Sequence changes in a minibinder against the putative isomerase YbhH

The starting design is a 63-residue minibinder that lays its third strand along the N-terminal strand of its target, the putative isomerase YbhH from Actinomycetes. All structures and outcomes described here are computed predictions, untested by experiment.

Target sequence: MQLRGHWYRGGTSKCWLFDAEDVALHAGSREQIRSLLADAFGAADPRQLDGVGGGTSTTSKAAVVRATPDGPADLDYLFAQVGIGNPTVELGSNCGNCATAIALYAVQSGIVTPQSGSTRVRMRNLNTGAVLSGTVATPAAASRRRAWPVFLAAGHWVFP

Starting binder sequence: MRRRRRARITAEVFDENGDEAELVTIDLDRDGPSAREVIEAIEREIERLYPGAPYRIEVVLTD

The predicted pose of the binder on its target:
């Protein structure tokens, strides 16, 4: 099995992000997605040492992201809370803290084409149907790799 | 005895110009540290060198 995941920090929010196409190579149903994520995170182990989870709720959250160019938003995401010492994965909740990370991922991965100055990313949560909006700074540079993360609450990135 | 997953971990940080700088690529085997232990070590180093910086850590599980 080969599965790619991305641990993103966009400002103060962190989230595990998976491309839906990568997930689809291994899982064709929500039940299979639950099993895949439980295995990938090491959910059955209370320390999650056999996977990418950190044995805490904040390190055991995932969003599976799919581009939706024909949909009401720019992308769909499915939020998952992965078990700790328990192979259960909960798909009935939402984590709004992931929005900045998902928006940054969308621009950097090419799901959303950068706009001059800043880029709005609309994200539909498949768990609840809610649409969230995030903004990514995309200065006049030509490359998506030069996208500058921005908090939804408008912060500055501090580098030395 | 618990198995550890084989994985490739790639960490990148974004500088003040928005450019990515690849910090490290690490291959883990079943006898080494867990992916989470490596991720946390990388995060500590990023926070030390680039406080508050956004970053991406890609993990490819290969088992």
């Amino acid at each position: 099995m080969q599965l790619r995941g991305h641990w993103y920090r966009g400002g103060t929010s962190k989230c595990w992000l998976f491309d839906a196409e990568d997930v689809a190579l291994h899982a064709g149903s929500r039940e299979q997605i639950r099993s895949l994520l439980a295995d990938a995170f090491g959910a059955a182990d209370p320390r999650q040492l056999d996977g990418v989870g950190g044995g805490t709720s904040t390190t055991s959250k995932a969003a599976v992201v799919r581009a939706t160019p024909d949909g009401p938003a720019d992308l769909d995401y499915l939020f998952a809370q992965v078990g700790i010492g328990n192979p259960t994965v909960e798909l009935g909740s939402n984590c709004g803290n992931c929005a900045t990370a998902i928006a940054l991922y969308a621009v950097q991965s090419g799901i959303v084409t950068p706009q001059s100055g800043s880029t709005r990313v609309r994200m539909r949560n498949l768990n609840t149907g809610a649409v969230l909006s995030g903004t990514v700074a995309t200065p006049a540079a030509a490359s998506r790799r030069r996208a500058w993360p921005v908090f939804l609450a408008a912060g500055h990135w501090v580098f030395p | 005895m618990r198995r550890r997953r084989r994985a490739r971990i790639t960490a990148e940080v974004f500088d003040e110009n928005g450019d990515e700088a690849e910090l490290v690529t690490i291959d883990l085997d079943r006898d080494g540290p867990s992916a989470r232990e490596v991720i946390e070590a990388i995060e500590r180093e990023i926070e030390r060198l680039y406080p508050g910086a956004p970053y991406r850590i890609e993990v490819v599980l290969t088992d």

Binder Tyr55, Ile57, Val59 and Leu61 form backbone hydrogen bonds with target Arg9, Trp7, Gly5 and Leu3, respectively. The binder's helix lies against target Trp16, Lys14 and Arg9, and its arginine-rich N-terminal loop reaches target Asp39, Leu49 and Asp50. Each design below is made from, and compared with, the best so far, termed the parent sequence.

(1) Y55L replaces a third-strand tyrosine that packs against target Arg9 and hydrogen-bonds to target Lys14. With this change, binding is predicted to weaken, and the parent sequence stands. Leucine keeps the Arg9 contacts, but the pose shifts and target Lys14 loses both that hydrogen bond and its salt bridge with binder Glu43. The tyrosine hydroxyl probably helps organize this polar cluster.

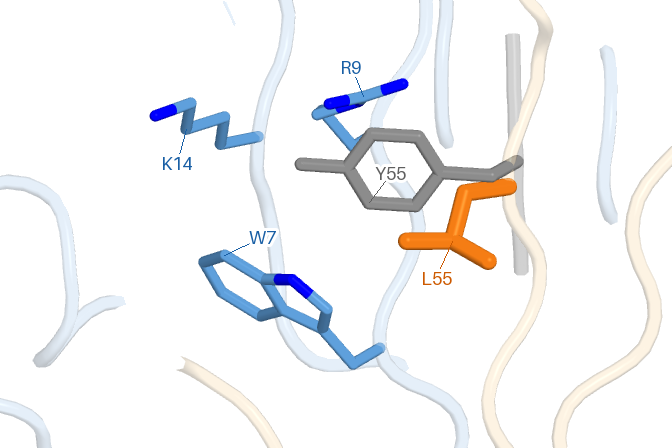
Y55L beside target Trp7, Arg9 and Lys14, with the old side chain gray, the new one orange and target residues blue. Here and below, any dashes link polar atoms that lie close in one sampled model; the text follows the consensus of the predictions, so the two can differ.

(2) R5K alters a loop arginine that packs on target Asp50 and meets target Asp39 through a salt bridge and a backbone hydrogen bond. The modelled affinity shows no real difference, and the change is not retained. Lysine preserves the salt bridge, suggesting that positive charge matters more here than the arginine's shape.

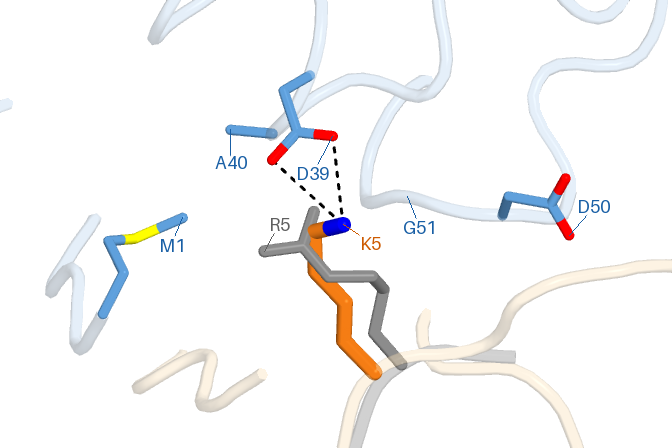
R5K with target Asp39 and Asp50.

(3) E16F+V60T changes a loop glutamate that grazes target Trp148 and a third-strand valine that rests on target Gln2 and Arg4. By the model's reckoning, the design binds about as well as the parent sequence, which is kept. Binder Phe16 packs on target Pro139, while binder Thr60 makes only light contact. The two effects may be small or may cancel.

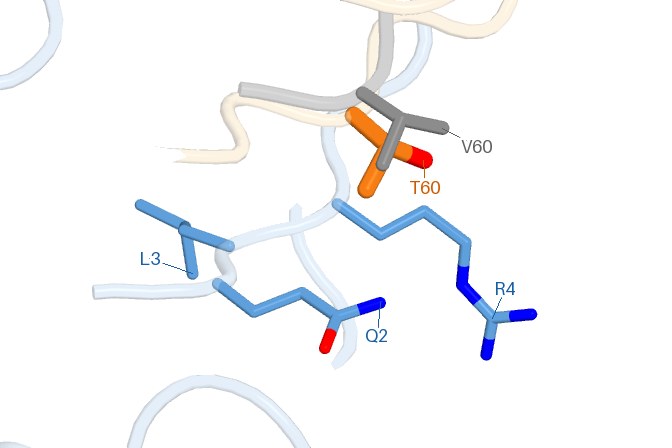
V60T with target Gln2, Leu3 and Arg4.

(4) D15R+E16D alters adjacent residues at the end of the first strand, both of which merely brush target Trp148. The pair is predicted to enhance affinity, and the design becomes the parent sequence. The pose shifts, yet both new residues remain peripheral. The contacts do not explain the gain, and neither change can be credited alone.

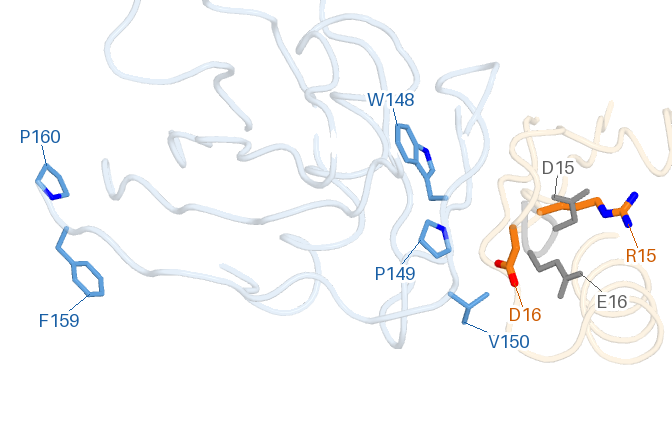
D15R+E16D near target Trp148, Pro149 and Val150.

(5) R36K+E47I changes two helix residues, an arginine lying on target Gly54 and Thr59 and a glutamate salt-bridged to target Arg9. Computed affinity falls, so both changes are discarded. In the shifted pose, binder Lys36 hydrogen-bonds to the backbone of target Arg47, Ile47 of the binder hardly reaches target Arg9, and binder Glu43 abandons target Lys14 for Arg9. One acid may be too few for this basic patch, although the lysine could also contribute.

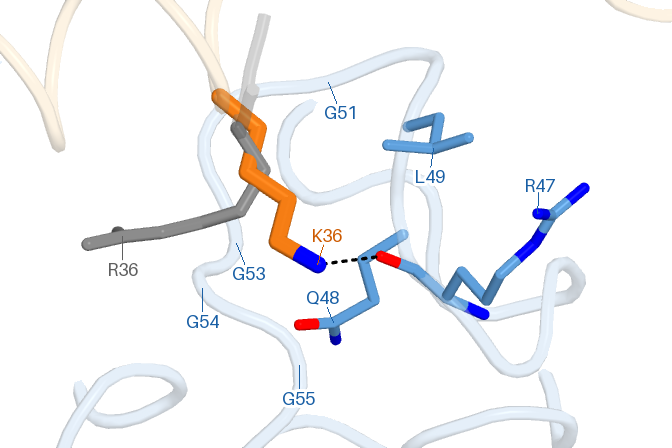
R36K with target Arg47, Gly53 and Gly54.

(6) R5N+L61N replaces the arginine paired with target Asp39 and a third-strand leucine packed against target Ala40 and Val52. Once these are introduced, predicted binding is severely impaired, and the parent sequence remains. The pose shifts, binder Asn5 finds no stable partner, and binder Asn61 keeps only its backbone bond to target Leu3. Losing a charge pair and a hydrophobic contact together is the likely cause.

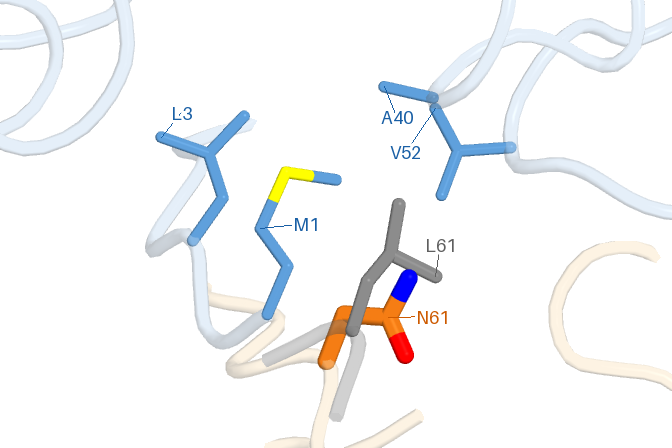
L61N with target Leu3, Ala40 and Val52.

(7) F14N removes a first-strand phenylalanine that packs on target Gln108. The calculation points to a large loss in affinity, and the change is dropped. Asparagine makes no lasting contact, the pose shifts, and binder Arg56 loses its hydrogen bond to target Tyr8. The ring may both anchor the binder and support its own fold.

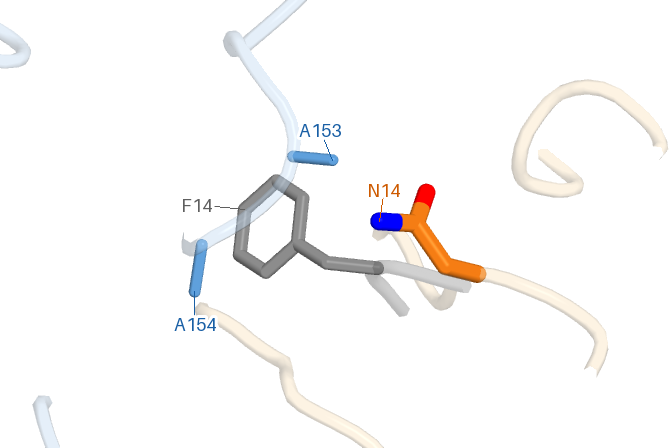
F14N near target Ala153 and Ala154, with the old binder superimposed on the new pose.

(8) V60I+L61A enlarges the valine on target Arg4 and shortens the leucine on target Ala40 and Val52. The model rates the design a weaker binder than the parent sequence, which stays in place. Binder Ile60 packs on target Gln2 and Arg4, but binder Ala61 retains only its backbone bond. The pose shifts and the binder's N-terminal loop loses contacts, plausibly because alanine leaves the hydrophobic site unfilled.

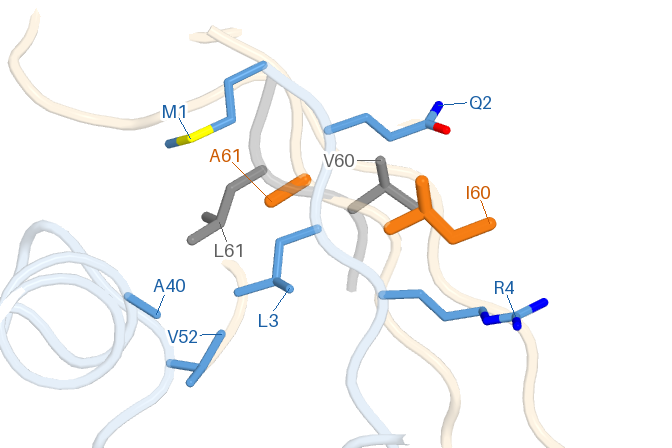
V60I+L61A with target Gln2, Arg4, Ala40 and Val52.

(9) L61H changes only the leucine that sits on target Ala40 and Val52 and pairs with target Leu3. It is predicted to reduce affinity sharply and is not kept. Histidine loses both the packing and the backbone bond, just grazing target Gln2 in a shifted pose. Together with the asparagine and alanine designs, this suggests that the site needs a sizeable aliphatic side chain.

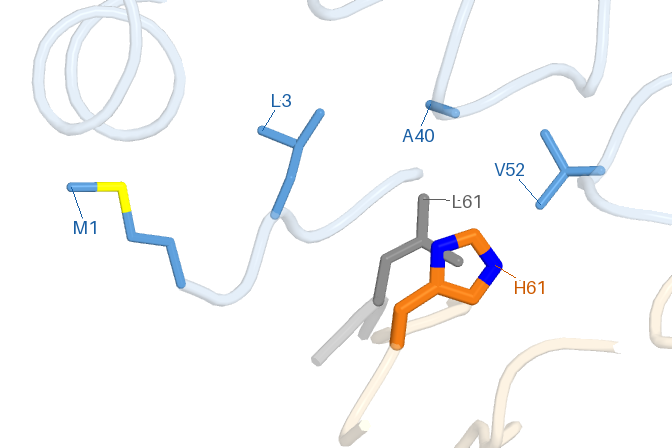
L61H with target Leu3, Ala40 and Val52.

(10) R5L+E58K replaces the arginine at target Asp39 and a third-strand glutamate lying against target Arg4 and His6. Modelled affinity declines, leaving the parent sequence unchanged. Binder Leu5 turns to target Met1, binder Lys58 retains only target His6, and the shifted pose gains contacts at target Arg146 and Trp148. These apparently cannot offset the lost salt bridge, possible repulsion from target Arg4, or both.

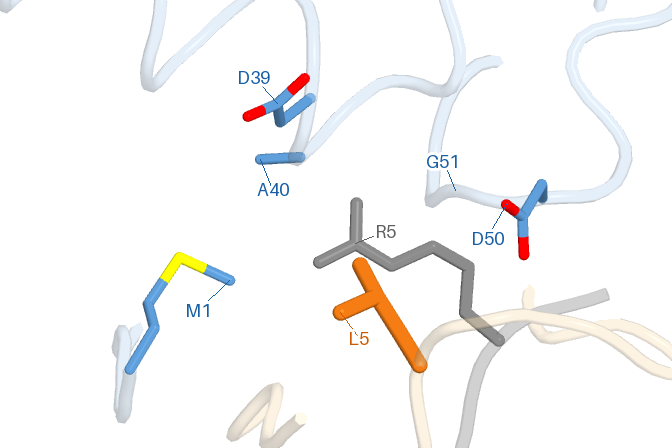
R5L with target Met1, Asp39 and Asp50.

(11) F14V+E58K shrinks the phenylalanine on target Gln108 and reverses the charge beside target Arg4 and His6. With both changes, binding is expected to be much weaker, and neither is retained. Binder Lys58 still packs on both neighbors, whereas binder Val14 scarcely reaches target Gln108. The result of F14N makes the missing ring a likely cause, though E58K is never tested alone.

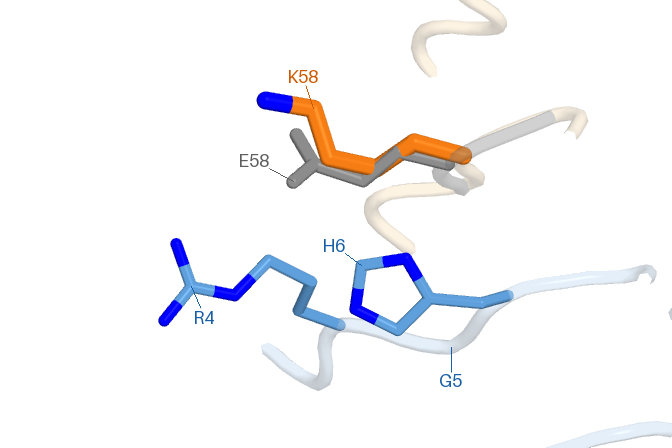
E58K with target Arg4, Gly5 and His6.

(12) R5K+E20D changes the arginine at target Asp39 and a second-strand glutamate with no steady partner. The prediction is essentially unchanged affinity, so the parent sequence stands. Binder Lys5 keeps the salt bridge and hydrogen-bonds to the backbones of target Asp39 and Asp50, while binder Asp20 only skims target Gln108 and Arg145. Either basic residue again seems adequate at position 5.

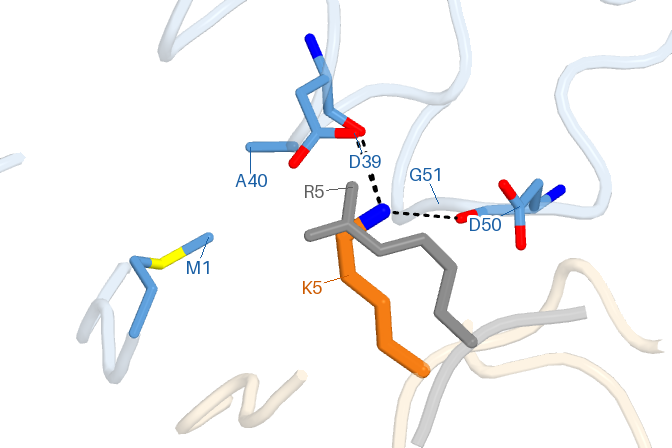
R5K with target Asp39, Asp50 and Gly51.

(13) P54Q replaces a proline at the start of the third strand that lightly touches target Arg9, Leu104, Trp148 and Pro149. In the model this design is the stronger binder, and it becomes the parent sequence. Glutamine packs on target Gly10 and Leu104 and hydrogen-bonds to the backbones of target Gly11 and Ala137. Its longer, amide-tipped side chain probably satisfies backbone groups that proline cannot.

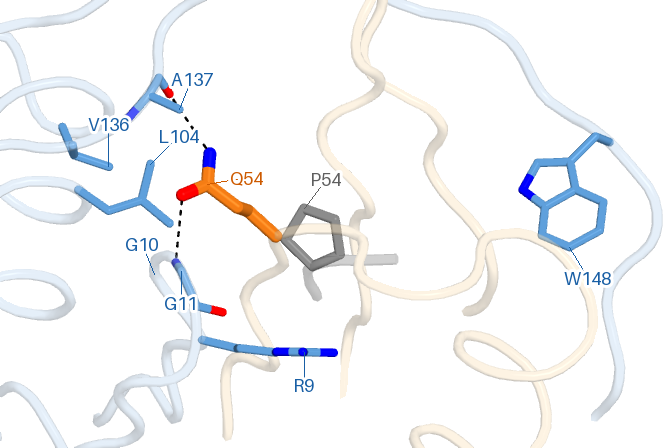
P54Q with target Gly10, Gly11, Leu104 and Ala137.

(14) R4H alters a loop arginine that, in the current parent sequence, forms a salt bridge with target Asp50. The change is computed to be neutral for affinity and is not carried forward. Histidine packs on target Leu49 instead, suggesting that this salt bridge is dispensable or that packing compensates for it.

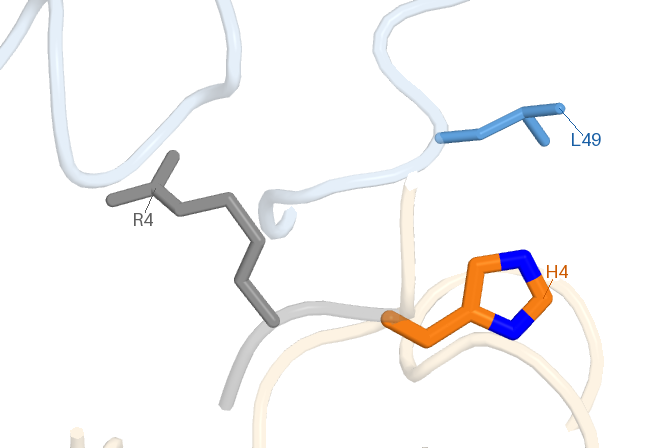
R4H beside target Leu49, with the old binder superimposed on the new pose.

(15) A35F+T62S changes a helix alanine that grazes target Gly51 and a third-strand threonine packed on target Gln2. Predicted affinity rises, making this design the parent sequence. Binder Phe35 packs on target Gly51, binder Ser62 only brushes target Met1, and binder Asp63 gains a hydrogen bond to the Met1 backbone. Glycine leaves a surface that a flat ring can cover, but the contributions of the two changes are not separated.

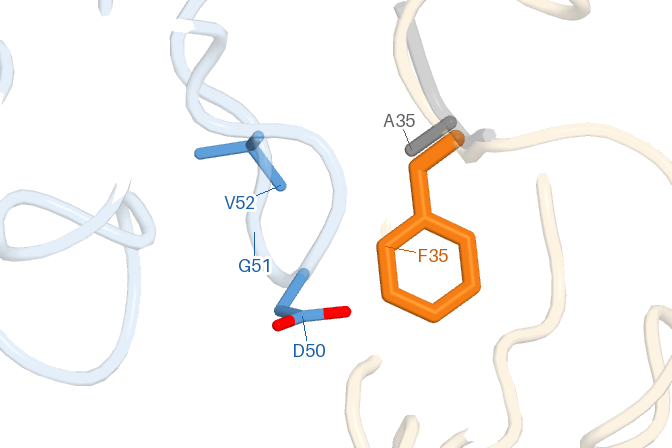
A35F with target Asp50, Gly51 and Val52.

(16) S34W enlarges a serine just before the helix that lightly contacts target Leu49. If it is introduced, binding is predicted to suffer greatly, so the serine stays. Tryptophan finds no stable partner, and new contacts elsewhere do not explain the loss. Serine may cap the helix, a role tryptophan would fill poorly.

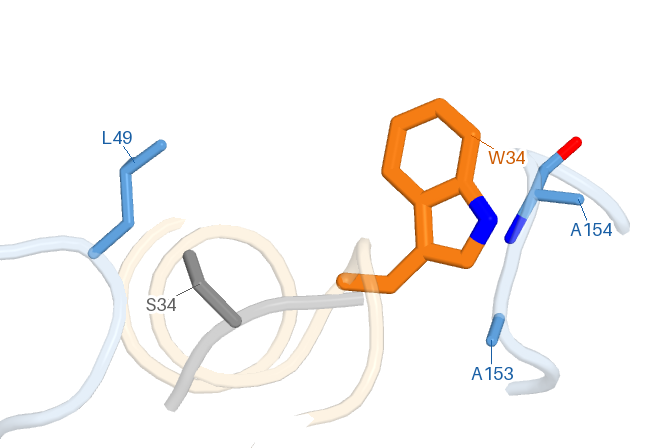
S34W near target Leu49, Ala153 and Ala154.

(17) I26M+V59A replaces a second-strand isoleucine on target Trp157 and a third-strand valine on target Trp16 and Val52. The computed result is a large drop in affinity, and both changes are rejected. Binder Met26 has no steady contact, and binder Ala59 keeps its backbone bond and target Trp16 but loses target Val52. Poorer hydrophobic packing at either site could be responsible.

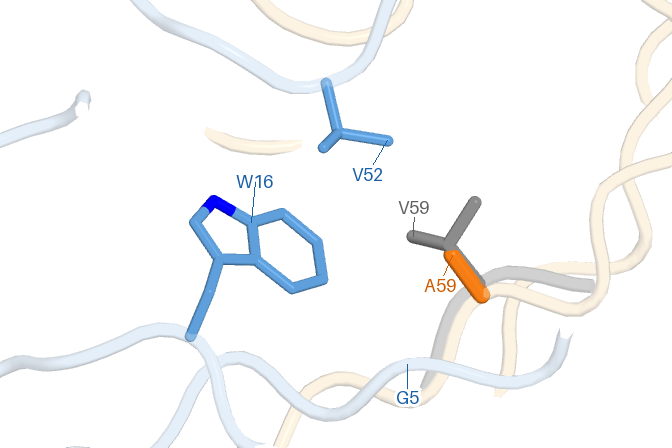
V59A with target Gly5, Trp16 and Val52.

The best design overall is design 15, which carries D15R+E16D+A35F+P54Q+T62S. It is predicted to bind far better than the starting design, with a confidently modelled interface.

Final binder sequence: MRRRRRARITAEVFRDNGDEAELVTIDLDRDGPSFREVIEAIEREIERLYPGAQYRIEVVLSD

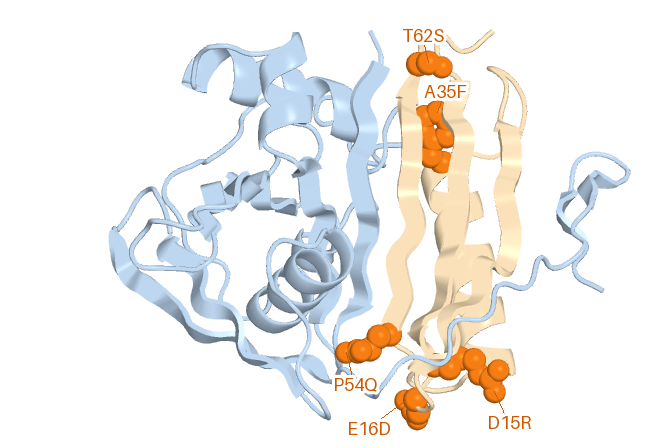
The final complex, with the target pale blue, the binder pale orange and side chains that differ from the start as orange spheres.

The predictions favor a binder that pairs a strand with target Met1 to Arg9 and supports it with well-fitted side chains. The clearest preferences are for binder Leu61 against target Ala40 and Val52, Phe14 against target Leu104 and Gln108, Tyr55 beside target Arg9 and Lys14, and Gln54 reaching the backbones of target Gly11 and Ala137. Evidence from paired changes also favors a positive charge at binder position 5 facing target Asp39, acidic helix residues facing target Arg9 and Lys14, branched hydrophobic residues at binder positions 26 and 59, and possibly an aromatic ring at position 35 over target Gly51. The model disfavors small or polar replacements at binder positions 14 and 61 and tryptophan at 34, and both designs with lysine at 58 are predicted to bind more weakly.